# Designing a minibinder against a BrnT family toxin

A phenylalanine stands out from a strand of the target, a BrnT family toxin from Pseudomonadota, amid a mix of greasy and charged side chains. The binder is a 74-residue miniprotein with two strands and two helices. All structures and binding outcomes here are computed predictions, and none has been measured in an experiment.

Target sequence: MDNYLYNHSMRSTFTLTWDEAKRQKTINDRGIDFSDAAIVFAGPTFEFEDVRQHYGECRLICFGLLAGRMVAIGYVQRGEKRHIFSMRKANEREITRYQEQLG

Starting binder: QEIKLIKFSFNDGFTYFFVEDFKEPRKGSIDSILRLFFRAMRLFSKAKDERELEKAQRKFIREVEELIKELEKD

The two are predicted to dock like this:
């Protein structure tokens, strides 16, 4: 079993993208703006790959903080771009559900 | 076998990685890591300034490192 903790200087040159219609829907339905993902990514985060299906590209689930509230961000890394496809409030119960679905 | 990366990123620009086989995880390892992360995130949200946040982040990293050592013992 290989459990490694290693330190690496992180590049901060990524750009955010999203589907604008989906961004508007998420604002209307949840009061969360995809553009605020930049704030979340700049703070403490925990992320892992979403392997529930073969999506044709690597989907990531990132948990972090927005205004003191934990949120979950679904995104795809495309070179220096992070394409946001989901952003919502999260709690410990939500992470447990993701863990079960990952297995 | 599925080897997965779990990433932790901090506002100091450092990224820390775990490598874990999610298909056959060690008993309770993923759950234990997630519980530590949730407790740490609550402390992060209550930090009054950058110094308190960095202290909480360092505490979290230390606790994760200790958990890894416990999981590697058998």
């Amino acid at each position: 079993m290989d459990n490694y903790l290693y330190n690496h200087s992180m590049r901060s040159t990524f750009t955010l993208t999203w589907d604008e219609a989906k961004r508007q829907k998420t604002i209307n339905d949840r009061g969360i703006d995809f553009s605020d993902a930049a704030i979340v990514f700049a703070g403490p985060t925990f992320e892992f790959e979403d392997v529930r299906q073969h999506y044709g590209e690597c989907r990531l689930i990132c948990f972090g903080l927005l205004a003191g509230r934990m949120v979950a961000i679904g995104y795809v890394q495309r070179g220096e771009k992070r394409h946001i496809f989901s952003m919502r409030k999260a709690n410990e119960r939500e992470i447990t559900r993701y863990q079960e679905q990952l297995g | 076998q599925e080897i997965k990366l779990i990433k932790f990123s901090f506002n100091d620009g450092f990224t820390y990685f775990f490598v874990e086989d999610f298909k056959e995880p060690r008993k309770g390892s993923i759950d234990s890591i997630l519980r530590l992360f949730f407790r740490a995130m609550r402390l992060f949200s209550k930090a009054k300034d950058e110094r308190e946040l960095e202290k909480a982040q360092r505490k979290f990293i230390r606790e994760v490192e200790e958990l890894i050592k416990e999981l590697e013992k058998d």

Each step makes one or two replacements in the working design, the best binder so far. Residues belong to the binder unless marked as the target's.

## 1. Positions 9 and 38

The starting design has no reliable placement on the target, so its contacts are unknown. What follows from changing serine 9 to aspartate in the first strand and phenylalanine 38 to leucine in the first helix?

Result: The variant is expected to be a weaker binder and is dropped. No contacts are available to explain why.

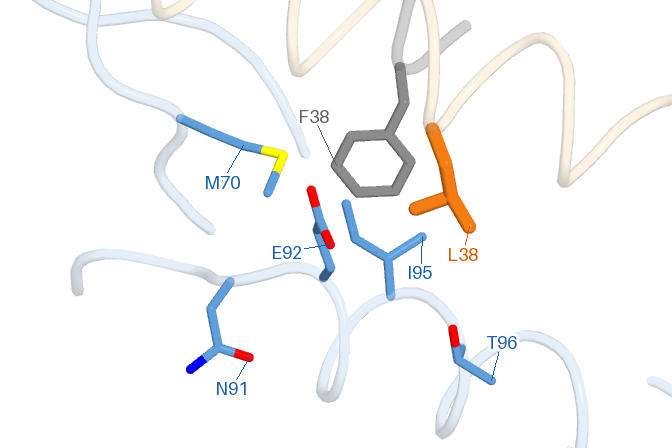
Phenylalanine 38 to leucine, with the old side chain gray, the new one orange and target residues, including Met70, Glu92 and Ile95, blue. Only one of the repeated predictions is pictured each time, with dashes for its possible hydrogen bonds; the text counts only contacts that most of the models share.

## 2. Positions 8 and 30

Phenylalanine 8 to tyrosine adds a hydroxyl on the first strand, while isoleucine 30 to glutamate puts a charge in the first helix. How does the pair fare?

Result: It is predicted to be harmful, and the starting design stays. Both positions become more polar, but the binder still has no trustworthy pose to interpret.

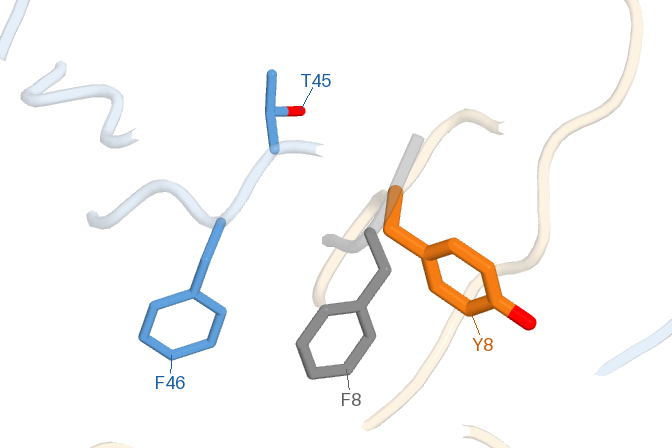
Phenylalanine 8 to tyrosine, beside target Thr45 and Phe46.

## 3. Positions 26 and 38

What is the effect of two acidic replacements, arginine 26 to glutamate in a loop and phenylalanine 38 to glutamate in the first helix?

Result: A weaker binder is expected, so neither is kept. With docking still uncertain, the cause is unknown.

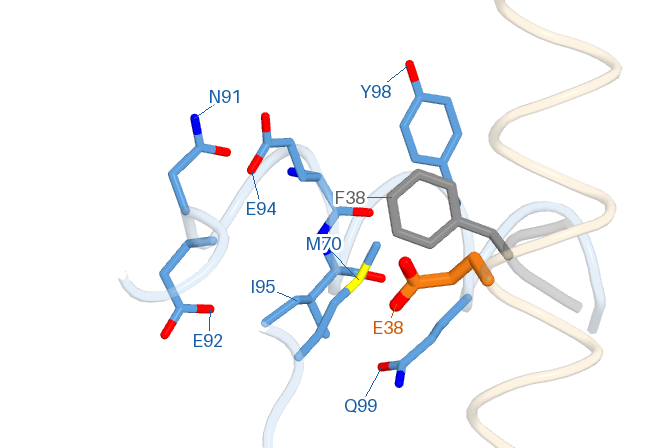
Phenylalanine 38 to glutamate, near target Met70, Glu92 and Ile95.

## 4. Positions 9 and 17

What if serine 9 to aspartate is paired with phenylalanine 17 to leucine, which removes a ring from the second strand?

Result: This pair is predicted to be harmful and is discarded, again without a dependable pose. Asp9 has now appeared in two setbacks, but never alone.

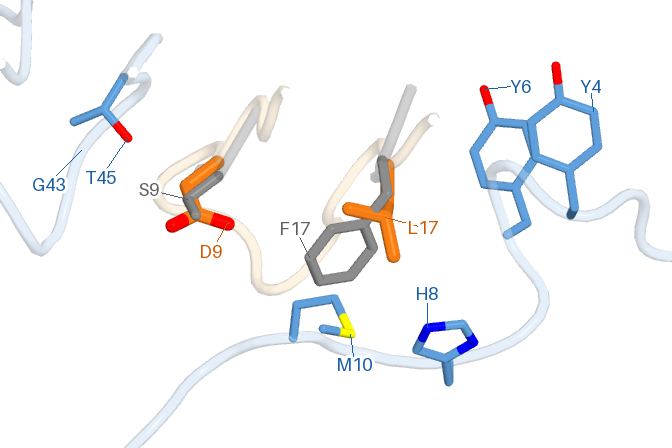
Serine 9 to aspartate and phenylalanine 17 to leucine, with target Tyr4, Tyr6, His8 and Thr45.

## 5. Positions 11 and 16

Asparagine 11 to leucine makes the loop between the strands greasier, and tyrosine 16 to histidine puts a smaller ring on the second strand. What do they do together?

Result: The variant is expected to be a weaker binder, and the starting design stands. Its placement remains too uncertain to suggest a reason.

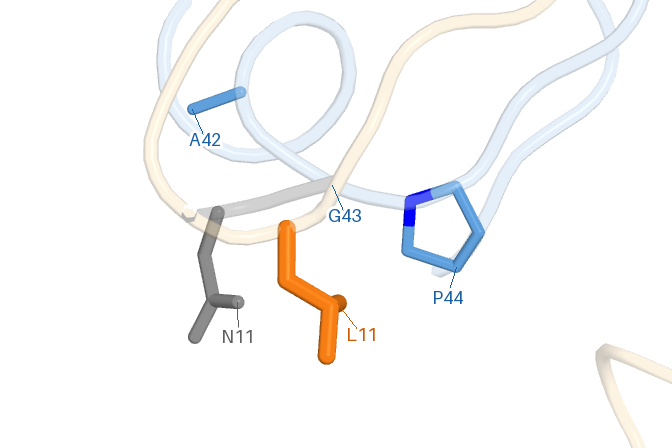
Asparagine 11 to leucine, near target Ala42, Gly43 and Pro44.

## 6. Position 11

What happens when the same loop takes a single replacement, asparagine 11 to proline?

Result: The replacement is predicted to be helpful and enters the working design. The binder now adopts a credible pose, with Pro11 against target Gly43 and Pro44. Proline restricts the backbone and may set the turn between the strands. Leucine offers no such restraint, although its test included a second replacement.

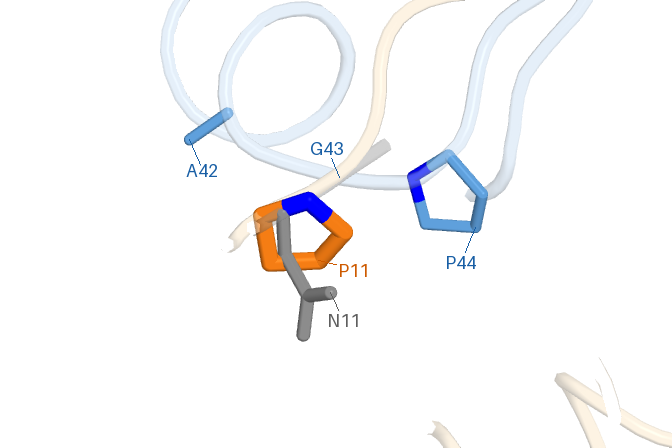
Asparagine 11 to proline, near target Ala42, Gly43 and Pro44.

## 7. Positions 7 and 8

In the first strand, Lys7 lies against target Glu47 and shares a backbone hydrogen bond with it, while sitting near the like charge of target Arg82. Phe8 rests on the target's Phe46. What comes of lysine 7 to phenylalanine with phenylalanine 8 to histidine?

Result: A much weaker binder is expected, and the pair is rejected. The defined pose disappears. Polar histidine may be a poor partner for the target's ring, or the strand may need its lysine; this step cannot separate the two.

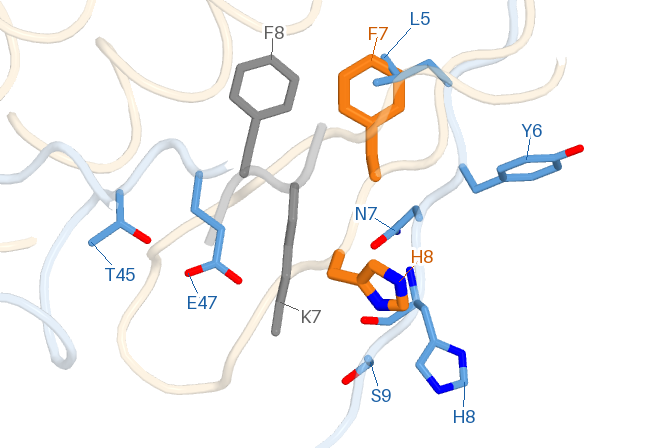
Lysine 7 to phenylalanine and phenylalanine 8 to histidine, overlaid on the earlier pose near target Tyr6, Thr45 and Glu47.

## 8. Positions 26 and 41

Loop residue Arg26 only grazes target Met1 and Asn3, whereas Met41 in the first helix nestles against target Gly64, Leu65 and Met70. How does the design respond to arginine 26 to histidine and methionine 41 to glutamate?

Result: The pair is predicted to be very harmful and is not kept. The binder no longer docks reliably. The likelier cause is Glu41, since burying a charge against a hydrophobic patch is costly, though His26 may contribute.

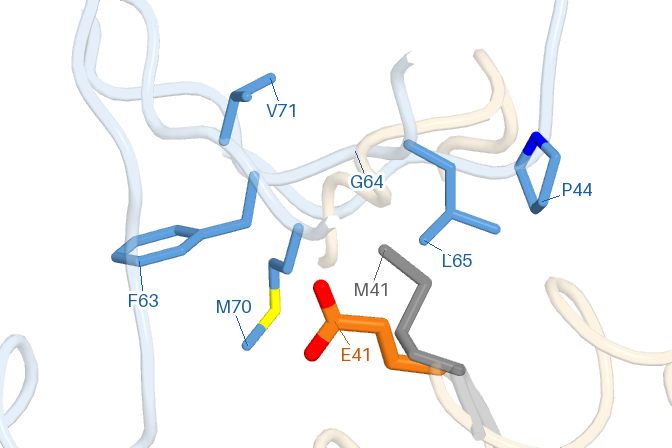
Methionine 41 to glutamate, overlaid on the earlier pose beside target Gly64, Leu65 and Met70.

## 9. Positions 15 and 16

On the second strand, Thr15 makes a backbone hydrogen bond with target His8, and Tyr16 leans on target Leu5 and Asn7. What follows from threonine 15 to isoleucine and tyrosine 16 to glutamate?

Result: This variant is expected to be a stronger binder and becomes the working design. The pose shifts: Ile15 meets target Leu5 and Tyr6, while Glu16 has no lasting target contact. Ile3 gains target Phe48, Gln101 and Leu102. Lys7 moves away from target Arg82 and stops packing against target Glu47, and Pro11 leaves target Gly43. The added hydrophobic contact plausibly explains the gain, which belongs to the pair jointly.

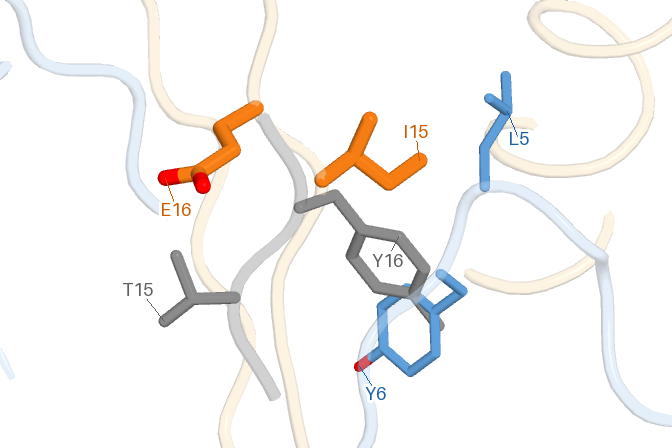
Threonine 15 to isoleucine and tyrosine 16 to glutamate beside target Leu5 and Tyr6, with the old binder overlaid on the new pose.

## 10. Position 14

Phe14, in the second strand, both presses against target Asn7 and pairs with its backbone. What does phenylalanine 14 to glycine do?

Result: The replacement is predicted to be very harmful, so Phe14 stays. No reliable pose remains. Glycine can still form backbone hydrogen bonds, but it removes the ring's packing and probably loosens the strand that presents them.

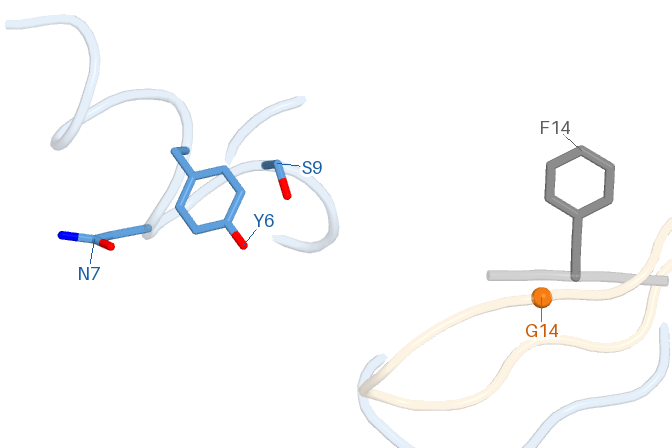
Phenylalanine 14 to glycine, with target Tyr6, Asn7 and Ser9.

## 11. Positions 34 and 44

Along the first helix, Leu34 touches target Phe46, and Phe44 touches target Pro44. How do leucine 34 to isoleucine and phenylalanine 44 to tryptophan fare?

Result: Together they are predicted to be helpful, and both carry forward. Ile34 keeps target Phe46, while Trp44 spans target Pro44 and Leu65. Phe37 also reaches target Pro44, although contacts with target Leu5, Tyr6 and Arg11 are lost elsewhere. The larger ring may cover the hydrophobic surface more fully, but its effect is not isolated.

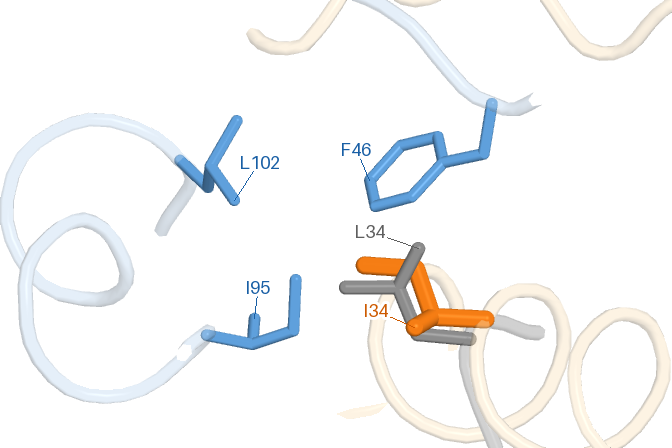
Leucine 34 to isoleucine, among target Phe46, Ile95 and Leu102.

## 12. Positions 24 and 29

Neither Glu24, in a loop, nor Ser29, in the first helix, holds a steady contact with the target. What is the effect of glutamate 24 to glycine and serine 29 to glycine?

Result: A stronger binder is expected, and the working design takes both. Neither glycine engages the target, so the contacts do not explain the gain. Extra freedom between strand and helix is one possibility.

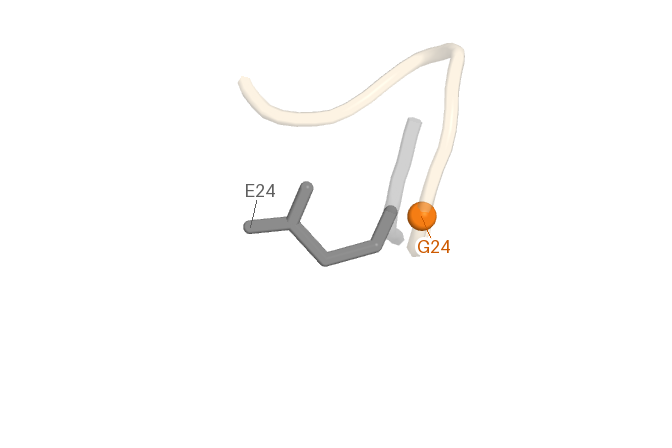
Glutamate 24 to glycine, with no target residue near enough to show.

## 13. Position 2

Glu2, in the opening loop, brushes target Val51 and Gln101. What happens on shortening it, glutamate 2 to aspartate?

Result: The replacement is predicted to be harmless but brings no clear gain, so Glu2 stays. Asp2 keeps the charge and the same faint contacts, suggesting that this difference in length matters little.

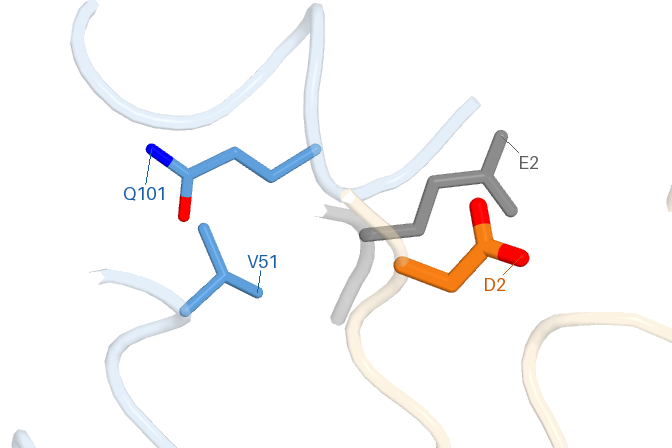
Glutamate 2 to aspartate, near target Val51 and Gln101.

## 14. Positions 14 and 38

Phe14 lies against target Asn7, and Phe38 reaches from the first helix to target Phe46, Met70, Glu92 and Ile95. What comes of phenylalanine 14 to serine with phenylalanine 38 to leucine?

Result: The variant is expected to be a much weaker binder and is dropped. Ser14 keeps the backbone bond to target Asn7 but loses the packing, and Leu38 no longer reaches target Phe46 or Met70. Asp12 also lets go of target Tyr6, and Ile3 stops packing against target Gln101. Either missing ring could be responsible, in keeping with steps 1, 3 and 10.

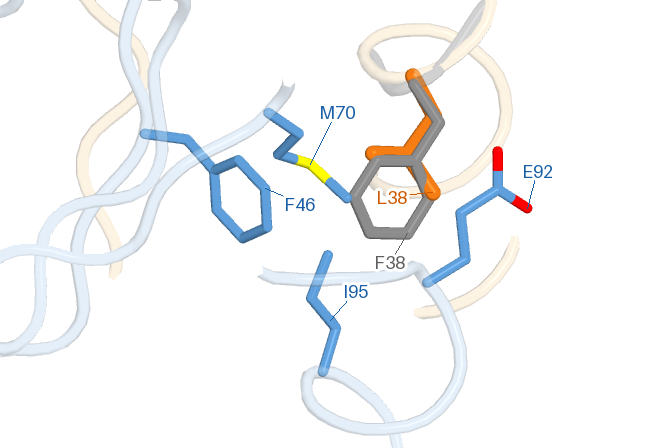
Phenylalanine 38 to leucine, among target Phe46, Met70, Glu92 and Ile95.

## 15. Position 45

Ser45, late in the first helix, sits against target Gly68. What does serine 45 to alanine change?

Result: Predicted binding is about the same, and the working design keeps serine. Ala45 touches target Leu65 as well as Gly68, so neither the hydroxyl nor this extra contact seems decisive.

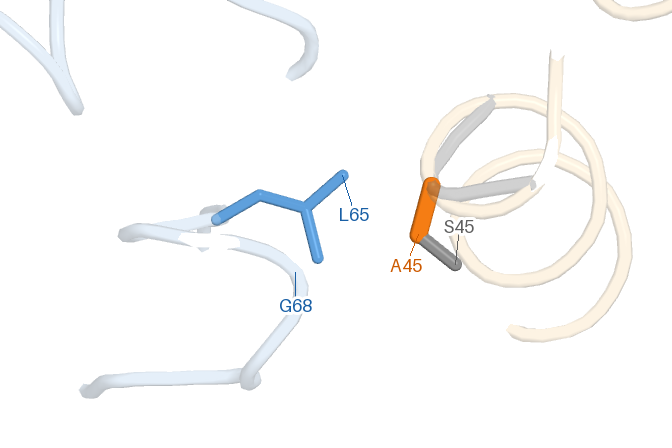
Serine 45 to alanine, beside target Leu65 and Gly68.

## 16. Positions 5 and 12

Leu5, in the first strand, skims target Glu47, Phe48 and Glu49. Loop residue Asp12 rests on and hydrogen-bonds to target Tyr6, and pairs with the backbone of target Ser9. How do leucine 5 to arginine and aspartate 12 to isoleucine fare?

Result: They are predicted to be very harmful and are discarded. Arg5 gains a salt bridge and a backbone bond with target Glu49, but Ile12 only grazes target His8 and Ser9, and Gly13 loses its bond to target Tyr6. Disrupting the turn's hydrogen bonds probably costs more than the new salt bridge returns.

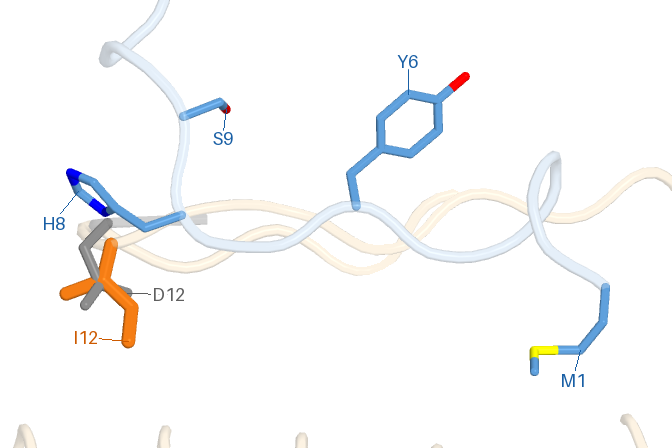
Aspartate 12 to isoleucine, near target Tyr6, His8 and Ser9.

## 17. Positions 7 and 61

Lys7 retains its backbone bond with target Glu47, and Ile61 in the second helix touches target Tyr6. What follows from lysine 7 to phenylalanine and isoleucine 61 to valine?

Result: A much weaker binder is expected, and neither is kept. The pose becomes unreliable, as in step 7. That repetition casts suspicion on Phe7, although it is never tested alone, and the shorter valine may also loosen the contact with target Tyr6.

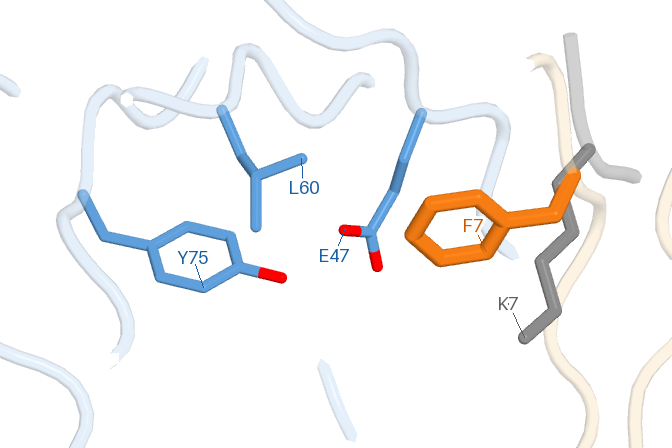
Lysine 7 to phenylalanine, with target Glu47, Leu60 and Tyr75.

## The final design

The best design is the one from step 12, which has a confidently modelled interface and is expected to be a much stronger binder than the start. It carries Pro11, Ile15, Glu16, Gly24, Gly29, Ile34 and Trp44.

Final binder: QEIKLIKFSFPDGFIEFFVEDFKGPRKGGIDSIIRLFFRAMRLWSKAKDERELEKAQRKFIREVEELIKELEKD

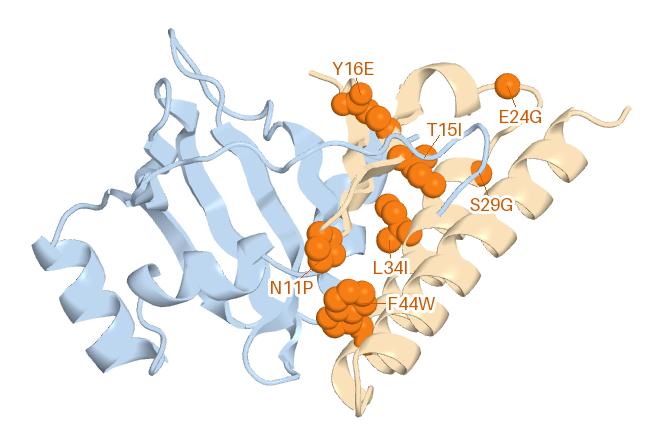
The whole final complex, with the target pale blue, the binder pale orange and side chains that differ from the start as orange spheres.

## What this target wants

The predictions favor hydrophobic cover around target Phe46, supplied by Ile6, Phe8, Ile34, Phe37 and Phe38. Met41 and Trp44 extend it over target Pro44, Leu65 and Met70, while Ile3 reaches target Phe48 and Leu102. At the rim, Arg42 forms a salt bridge with target Glu92.

They also favor backbone pairing: Lys7 and Ser9 with target Glu47 and Thr45, and Asp12 and Phe14 with target Ser9 and Asn7. The preferred hairpin has proline at 11, a small hydrogen-bonding side chain at 12, an aromatic ring at 14 and a hydrophobe at 15. Of these, only positions 11 and 14 are supported by single replacements.

The predictions argue against shrinking the rings at 14 and 38, placing polar or charged groups at 8 and 41, and putting bulky hydrophobes at 7 and 12, though most of these warnings rest on paired replacements.